Editing a nanobody against a PilZ domain-containing protein

The target is a PilZ domain-containing protein from Microbacteriaceae.

Target sequence: MTTTRPDEIRPDKATPTEPLAYPVPFLFDRSAPPRYRLRNASLETLTGIRFSLLGAGSMPVQAPITLGPGETAEIRIHGNDLARSTVLVVRWHRDNGDEYLWRASF

Starting nanobody sequence: EVKLVESGGGLVQPGGSLRLSCAASGFTVSLNIVGWYRQTPGKQRDLVADINSEGSTNYGDSVKGRFTISRDNTKNTVYLQMNSLKPEDTAVYYCAAPVNEDSYKLYWGQGTQVTVSS

The two are predicted to dock like this:
Amino acid sequence: MTTTRPDEIRPDKATPTEPLAYPVPFLFDRSAPPRYRLRNASLETLTGIRFSLLGAGSMPVQAPITLGPGETAEIRIHGNDLARSTVLVVRWHRDNGDEYLWRASF
Amino acid sequence: EVKLVESGGGLVQPGGSLRLSCAASGFTVSLNIVGWYRQTPGKQRDLVADINSEGSTNYGDSVKGRFTISRDNTKNTVYLQMNSLKPEDTAVYYCAAPVNEDSYKLYWGQGTQVTVSS
């Protein structure tokens, strides 16, 4: 070894290690409008799960829900042409209390 | 460090206008979805509007036509122009972004109070 970056000295970053990727934990089943299903496909219990619509369409106001691994919620969403006009916003918390957001297309 | 700082809140009469600013550091607003949320005491934070990396905007029904979300990429700042304000718009307003594309973790500002009252 001539001149080195021995011990793999990291560049001057504010954080020493980047977080591992965290994939969206939900599978969104759009197959039977106006009934939509959201399944927790992760191995974690997800809490404080909330739904909002941006754009056209309507759905009932619901209290936040909890989904254990493999559990499914059914959401009734009404609207014309939701795929072109509307985004379903899903927010949830993981065990450590951090909040997450996913924008699901129809 | 990801940081979001809201400003521009205050007391305004019904029918008035305010412009909120969300100054961001630690990420680039034009490469991310950035949204405005509001919260009244005892209630959950409601999504008001967002703007995506392509510049497309979306609004909640109660504010559509009255509020406009925009950004200034040279200042790394997102704005919420609020017109025709109503007492029902009284809330703490927060900006937030899910900064890491593969992690979806939502980062919040500290909030700015908007009060619409005679």

Every structure and every effect on binding described here comes from computation, with no experiment behind it.

The first design carries Lys105Asp in CDR3 (numbering runs sequentially along each chain) and is predicted to be deleterious, so the starting nanobody remains the baseline. Lys105 lies against target Tyr100 and forms a salt bridge with target Asp98. The variant cannot be placed reliably on the target, plausibly because two negative charges would now meet.

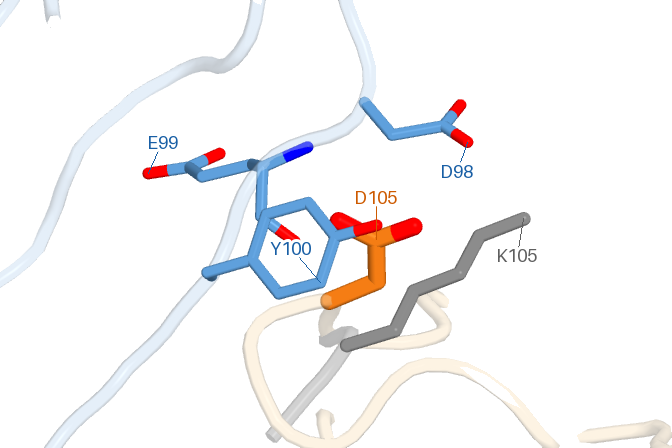
Lys105Asp overlaid on the baseline pose, with the old side chain in gray, the new one in orange, and target Asp98, Glu99 and Tyr100 in blue. Dashes in these pictures mark polar contacts in a single prediction; some don't hold up in repeat predictions, and the text doesn't count them.

Tyr104Arg, also in CDR3, is predicted to stabilize the complex greatly and becomes the baseline. Like tyrosine, arginine contacts target Val24 and pairs its backbone with that of target Leu101. It adds a hydrogen bond to the backbone of target Tyr22, while binder Ser103 gains contact with target Pro19. A long hydrogen-bond donor seems well suited to reaching this target loop.

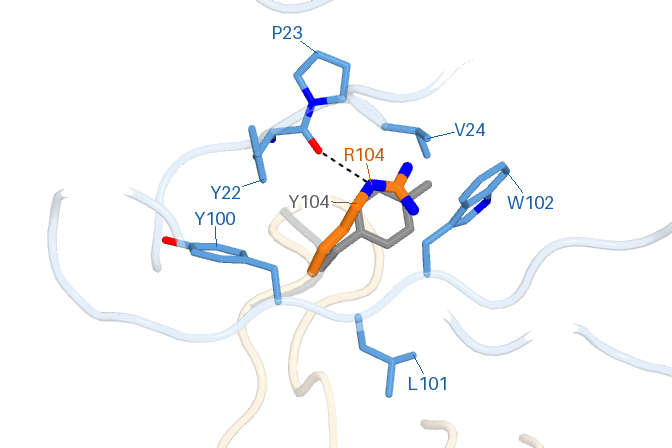
Tyr104Arg with target Tyr22, Val24 and Leu101.

The CDR3 edit Pro98Leu is predicted to destabilize the complex and is dropped. Either residue contacts target Leu101, but binder Ile33 loses target Arg103 and binder Asp50 loses target Leu54. The compact, rigid proline may help the neighboring loops sit against the target.

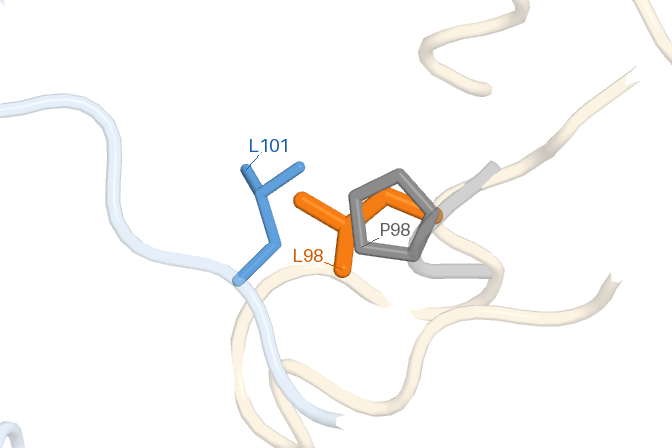
Pro98Leu beside target Leu101.

Tyr59Met in CDR2 is predicted to be neutral, and the baseline stands. The backbone hydrogen bond from position 59 to target Gly55 disappears, as does the contact of binder Asn58 with target Leu54. Binder Tyr37, Leu47 and Asp50 gain interactions with target Arg91, which may offset those losses.

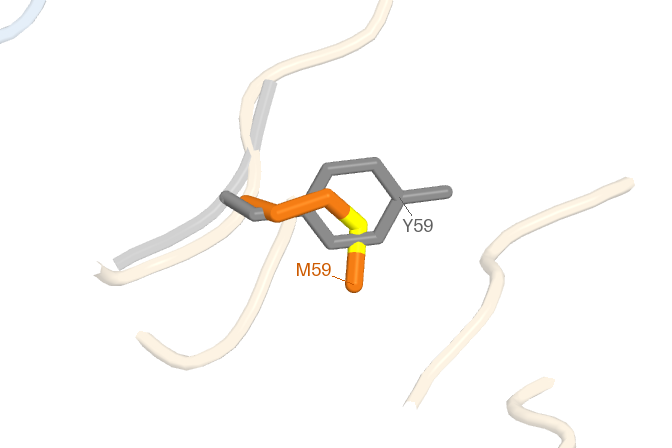
Tyr59Met, with the earlier binder overlaid on the new pose and no target residue near enough to draw.

Asp50Gln in CDR2 is predicted to be strongly deleterious and is discarded. Asp50 rests on target Leu54 and forms a salt bridge with target Arg103. Glutamine can make hydrogen bonds but has no charge, a likely reason why the variant finds no convincing binding mode.

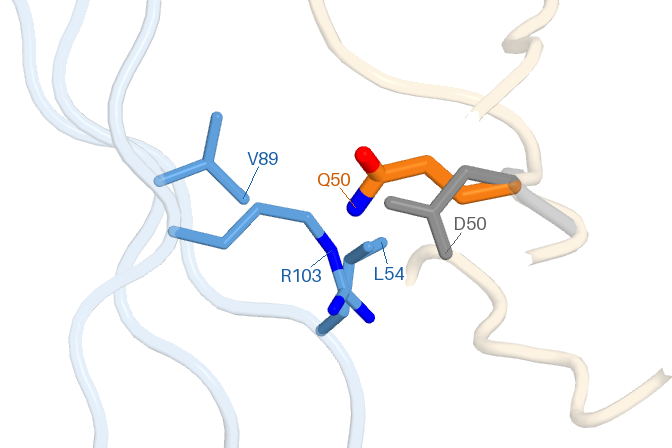
Asp50Gln overlaid on the baseline pose, with target Leu54, Val89 and Arg103.

A large destabilization is predicted for Leu106Ile in CDR3, so leucine stays. Both isomers contact target Arg91, Glu99, Tyr100 and Leu101 and make a backbone hydrogen bond with Glu99. The contacts therefore do not explain the result, although branching closer to the backbone may fit this target strand less well.

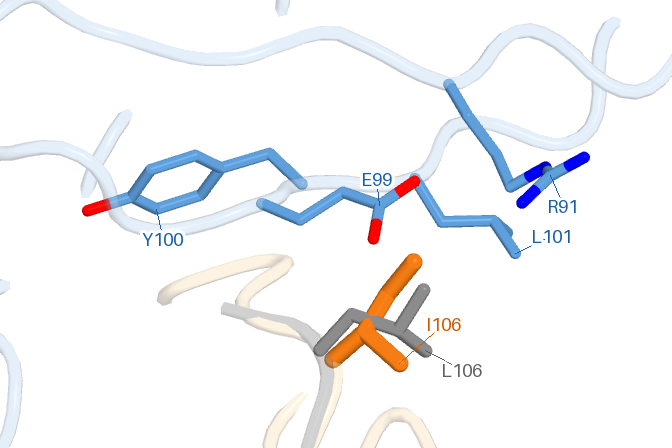
Leu106Ile with target Arg91, Glu99, Tyr100 and Leu101.

Ile33Val in CDR1 is predicted to be beneficial and joins Tyr104Arg in the baseline. Valine is one carbon smaller, yet it lies against target Arg103 as isoleucine does. The smaller side chain appears sufficient, but no change in contacts accounts for the gain.

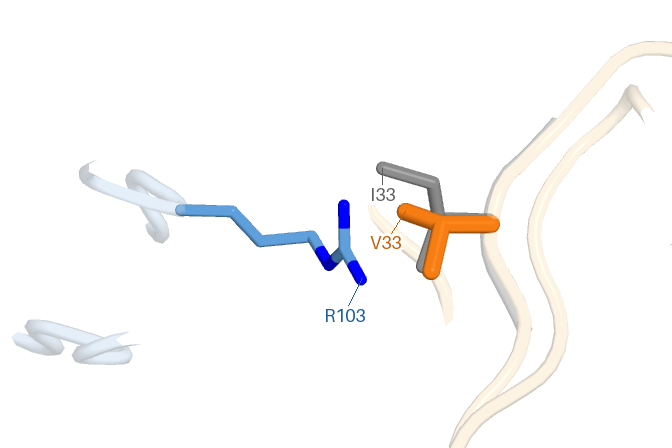
Ile33Val beside target Arg103.

In CDR3, Ser103Asp is predicted to be deleterious and is not kept. Serine sits against target Pro19, whereas aspartate only grazes target Tyr22 and Tyr100. A hydrogen bond from binder Asn100 to target Glu18 also disappears. A carboxylate may be harder to accommodate beside the proline ring than a small neutral group.

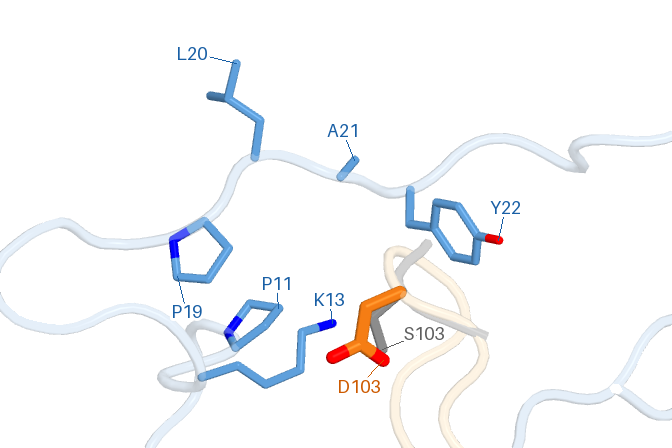
Ser103Asp with target Pro19, Leu20, Ala21 and Tyr22.

The prediction for Asn52Glu in CDR2 is neutral, leaving the baseline unchanged. Asparagine scarcely reaches target Arg103, while glutamate lies against it and forms a salt bridge. Binder Lys64 also engages target Gly55, and binder Asn100 loses its bond to target Glu18. An added charge pair need not bring a net gain, perhaps because both partners must shed water.

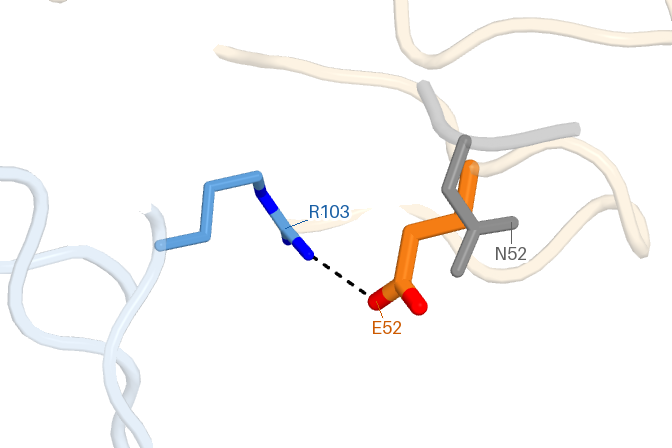
Asn52Glu beside target Arg103.

Asp102Asn in CDR3 is predicted to be neutral and is not adopted. Its hydrogen bond with target Tyr22 joins backbone to backbone and survives removal of the charge. Contacts from binder Gln44 to target Arg50 and from binder Asn100 to target Glu18 vanish at no evident cost.

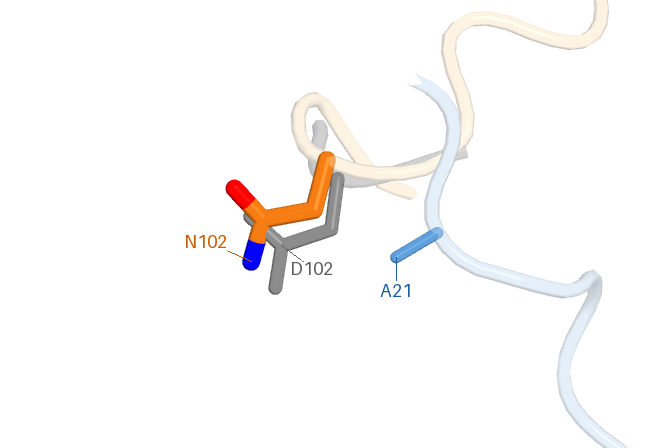
Asp102Asn beside target Ala21.

Pro98Leu, now tried on the baseline containing Val33, is predicted to destabilize the complex greatly and is again dropped. Leucine preserves the contact with target Leu101, but binder Asp50 once more parts from target Leu54. The repeated loss suggests that proline shapes the interface beyond its own contact.

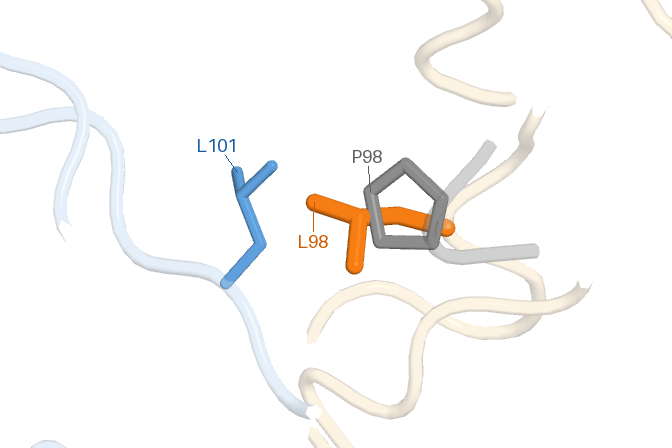
Pro98Leu with target Leu101.

Tyr107Lys, at the end of CDR3, is predicted to be strongly deleterious, so tyrosine remains. Tyr107 only brushes target Pro19, and lysine makes no lasting target contact. Binder Asp46 gains a salt bridge with target Arg50, while binder Tyr59 loses its bond to target Gly55. These changes hardly explain so large an effect; tyrosine may instead support the shape of CDR3.

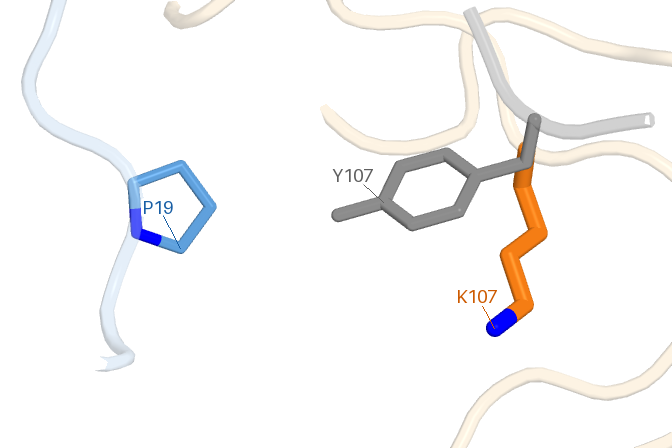
Tyr107Lys beside target Pro19.

Asp50Ser is predicted to destabilize the complex severely and is set aside. No dependable bound structure emerges. Serine is short and uncharged, so it cannot replace the salt bridge to target Arg103, and it offers less surface to target Leu54.

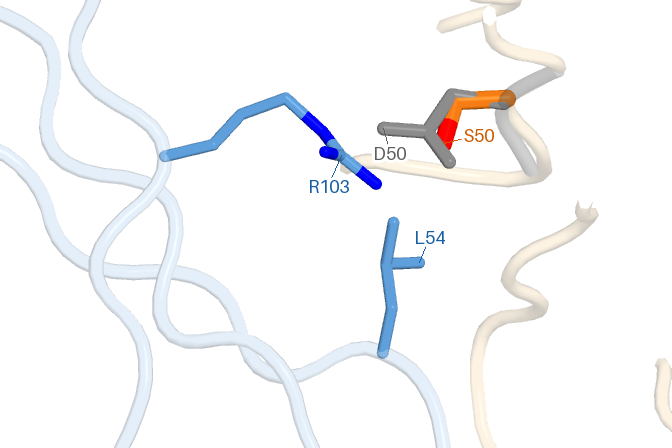
Asp50Ser overlaid on the baseline pose, with target Leu54 and Arg103.

For Lys105Ser, the prediction is strongly deleterious, and lysine is retained. In this baseline, Lys105 contacts target Pro19 and Tyr100 as well as pairing with target Asp98. The variant's placement is uncertain, but both serine and aspartate lack lysine's length and positive charge, so either property may matter.

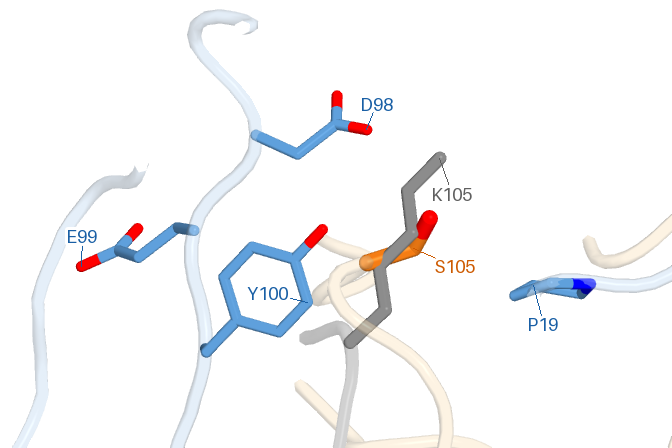
Lys105Ser overlaid on the baseline pose, with target Pro19, Asp98 and Tyr100.

Arg104Val is predicted to be highly deleterious and is discarded. Arginine contacts target Val24 and bonds to the backbones of target Tyr22 and Leu101, whereas the valine design has no well-defined bound position. Valine probably lacks the reach of either tyrosine or arginine, and its side chain cannot donate a hydrogen bond.

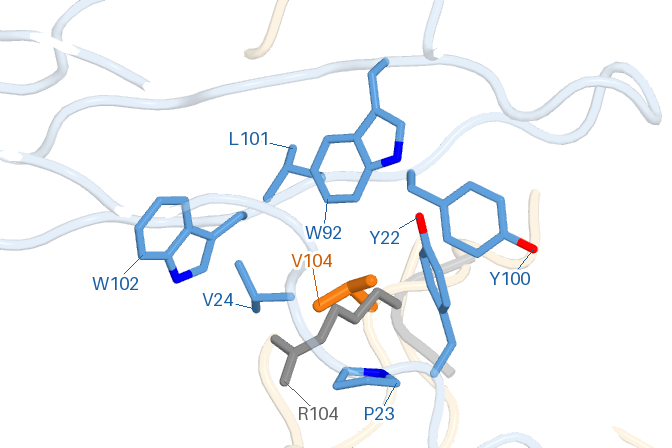
Arg104Val with target Tyr22, Val24 and Leu101.

Tyr59Phe is predicted to leave stability about the same, and the baseline stands. The backbone hydrogen bond with target Gly55 persists, although binder Asn100 loses target Glu18. Together with the methionine design, this suggests that the tyrosine hydroxyl contributes little.

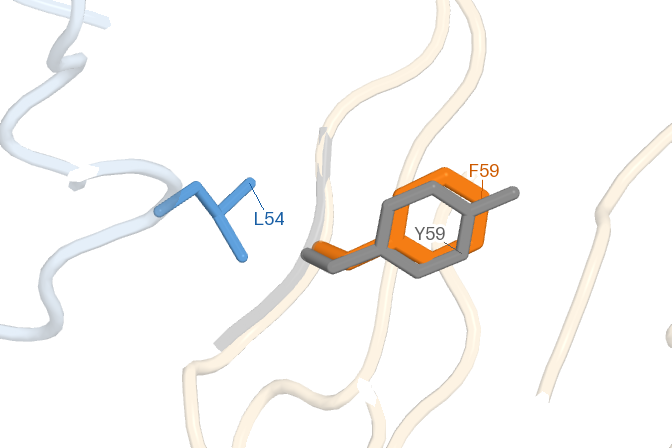
Tyr59Phe beside target Leu54.

With Asp50Tyr, the complex is predicted to be far less stable, so aspartate stays. The variant cannot be positioned with confidence, and its ring may crowd target Leu54. However, glutamine, serine and tyrosine differ widely in size and fare alike, which points to the lost salt bridge with target Arg103 as the common cause.

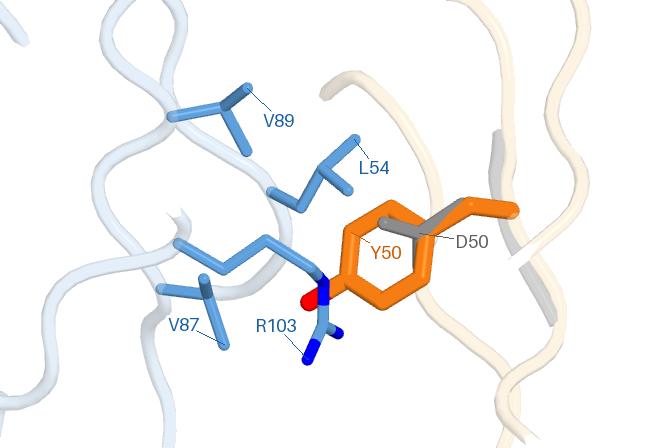
Asp50Tyr overlaid on the baseline pose, with target Leu54, Val87, Val89 and Arg103.

Asn58Leu in CDR2 is predicted to stabilize the complex and enters the baseline. Asparagine contacts target Leu54, while leucine reaches target Val87 as well. A nonpolar side chain probably suits this hydrophobic patch better than an amide. Elsewhere, binder Lys64 settles against target Gly55 and bonds to its backbone, and binder Asn100 releases target Glu18.

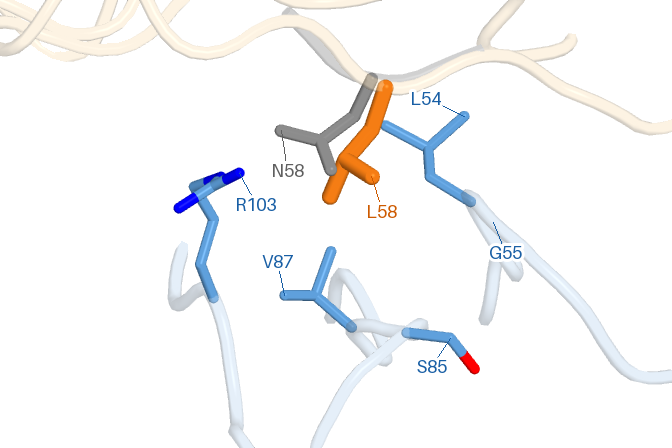
Asn58Leu with target Leu54, Gly55 and Val87.

Leu106Phe is predicted to be strongly deleterious and is not kept. Leucine fits among target Arg91, Glu99, Tyr100 and Leu101, but the phenylalanine design yields no trustworthy arrangement. Since isoleucine also fares poorly, this site appears to select for shape beyond simple hydrophobicity.

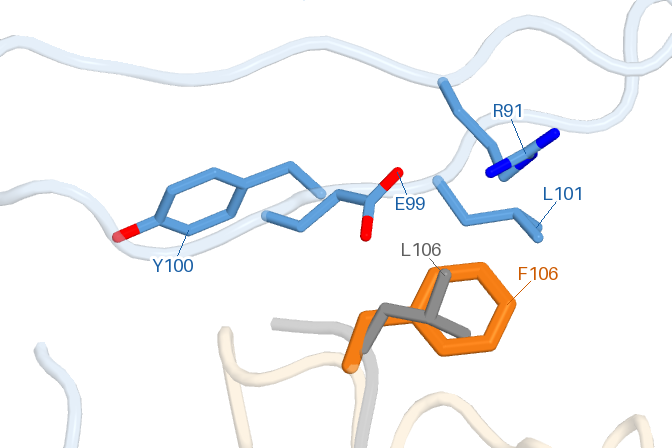
Leu106Phe overlaid on the baseline pose, with target Arg91, Glu99, Tyr100 and Leu101.

The best design overall is Ile33Val/Asn58Leu/Tyr104Arg. Its interface is modelled with confidence, and its complex is predicted to be far more stable than that of the starting nanobody.

Final sequence: EVKLVESGGGLVQPGGSLRLSCAASGFTVSLNVVGWYRQTPGKQRDLVADINSEGSTLYGDSVKGRFTISRDNTKNTVYLQMNSLKPEDTAVYYCAAPVNEDSRKLYWGQGTQVTVSS

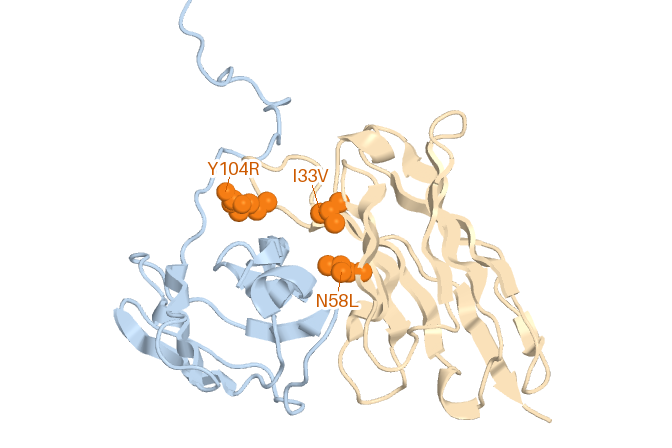
The final complex, with the target in pale blue, the binder in pale orange and the Ile33Val/Asn58Leu/Tyr104Arg side chains as orange spheres.

Against this target, the predictions favor a CDR3 that pairs its backbone with the target strand at Glu99 and Leu101. On the binder, they favor a long hydrogen-bond donor at 104 (arginine), a long positive side chain at 105 facing target Asp98, and the particular shape of leucine at 106. Binder Pro98 and Tyr107 are also preferred, despite their modest direct contacts.

Outside CDR3, the predictions favor a negative charge at binder position 50 and valine at 33, both beside target Arg103, with a nonpolar leucine at 58 over target Leu54 and Val87. Binder framework residues Tyr37, Gln44, Arg45, Leu47, Lys64 and Trp108 also contact the target, though their preferences are untested. Binder positions 52, 59 and 102 tolerate the edits tried. The changes to avoid, by these predictions, are removing the charge at 50 or 105, placing a short nonpolar residue at 104, introducing aspartate at 103, and altering the branching or bulk at 106.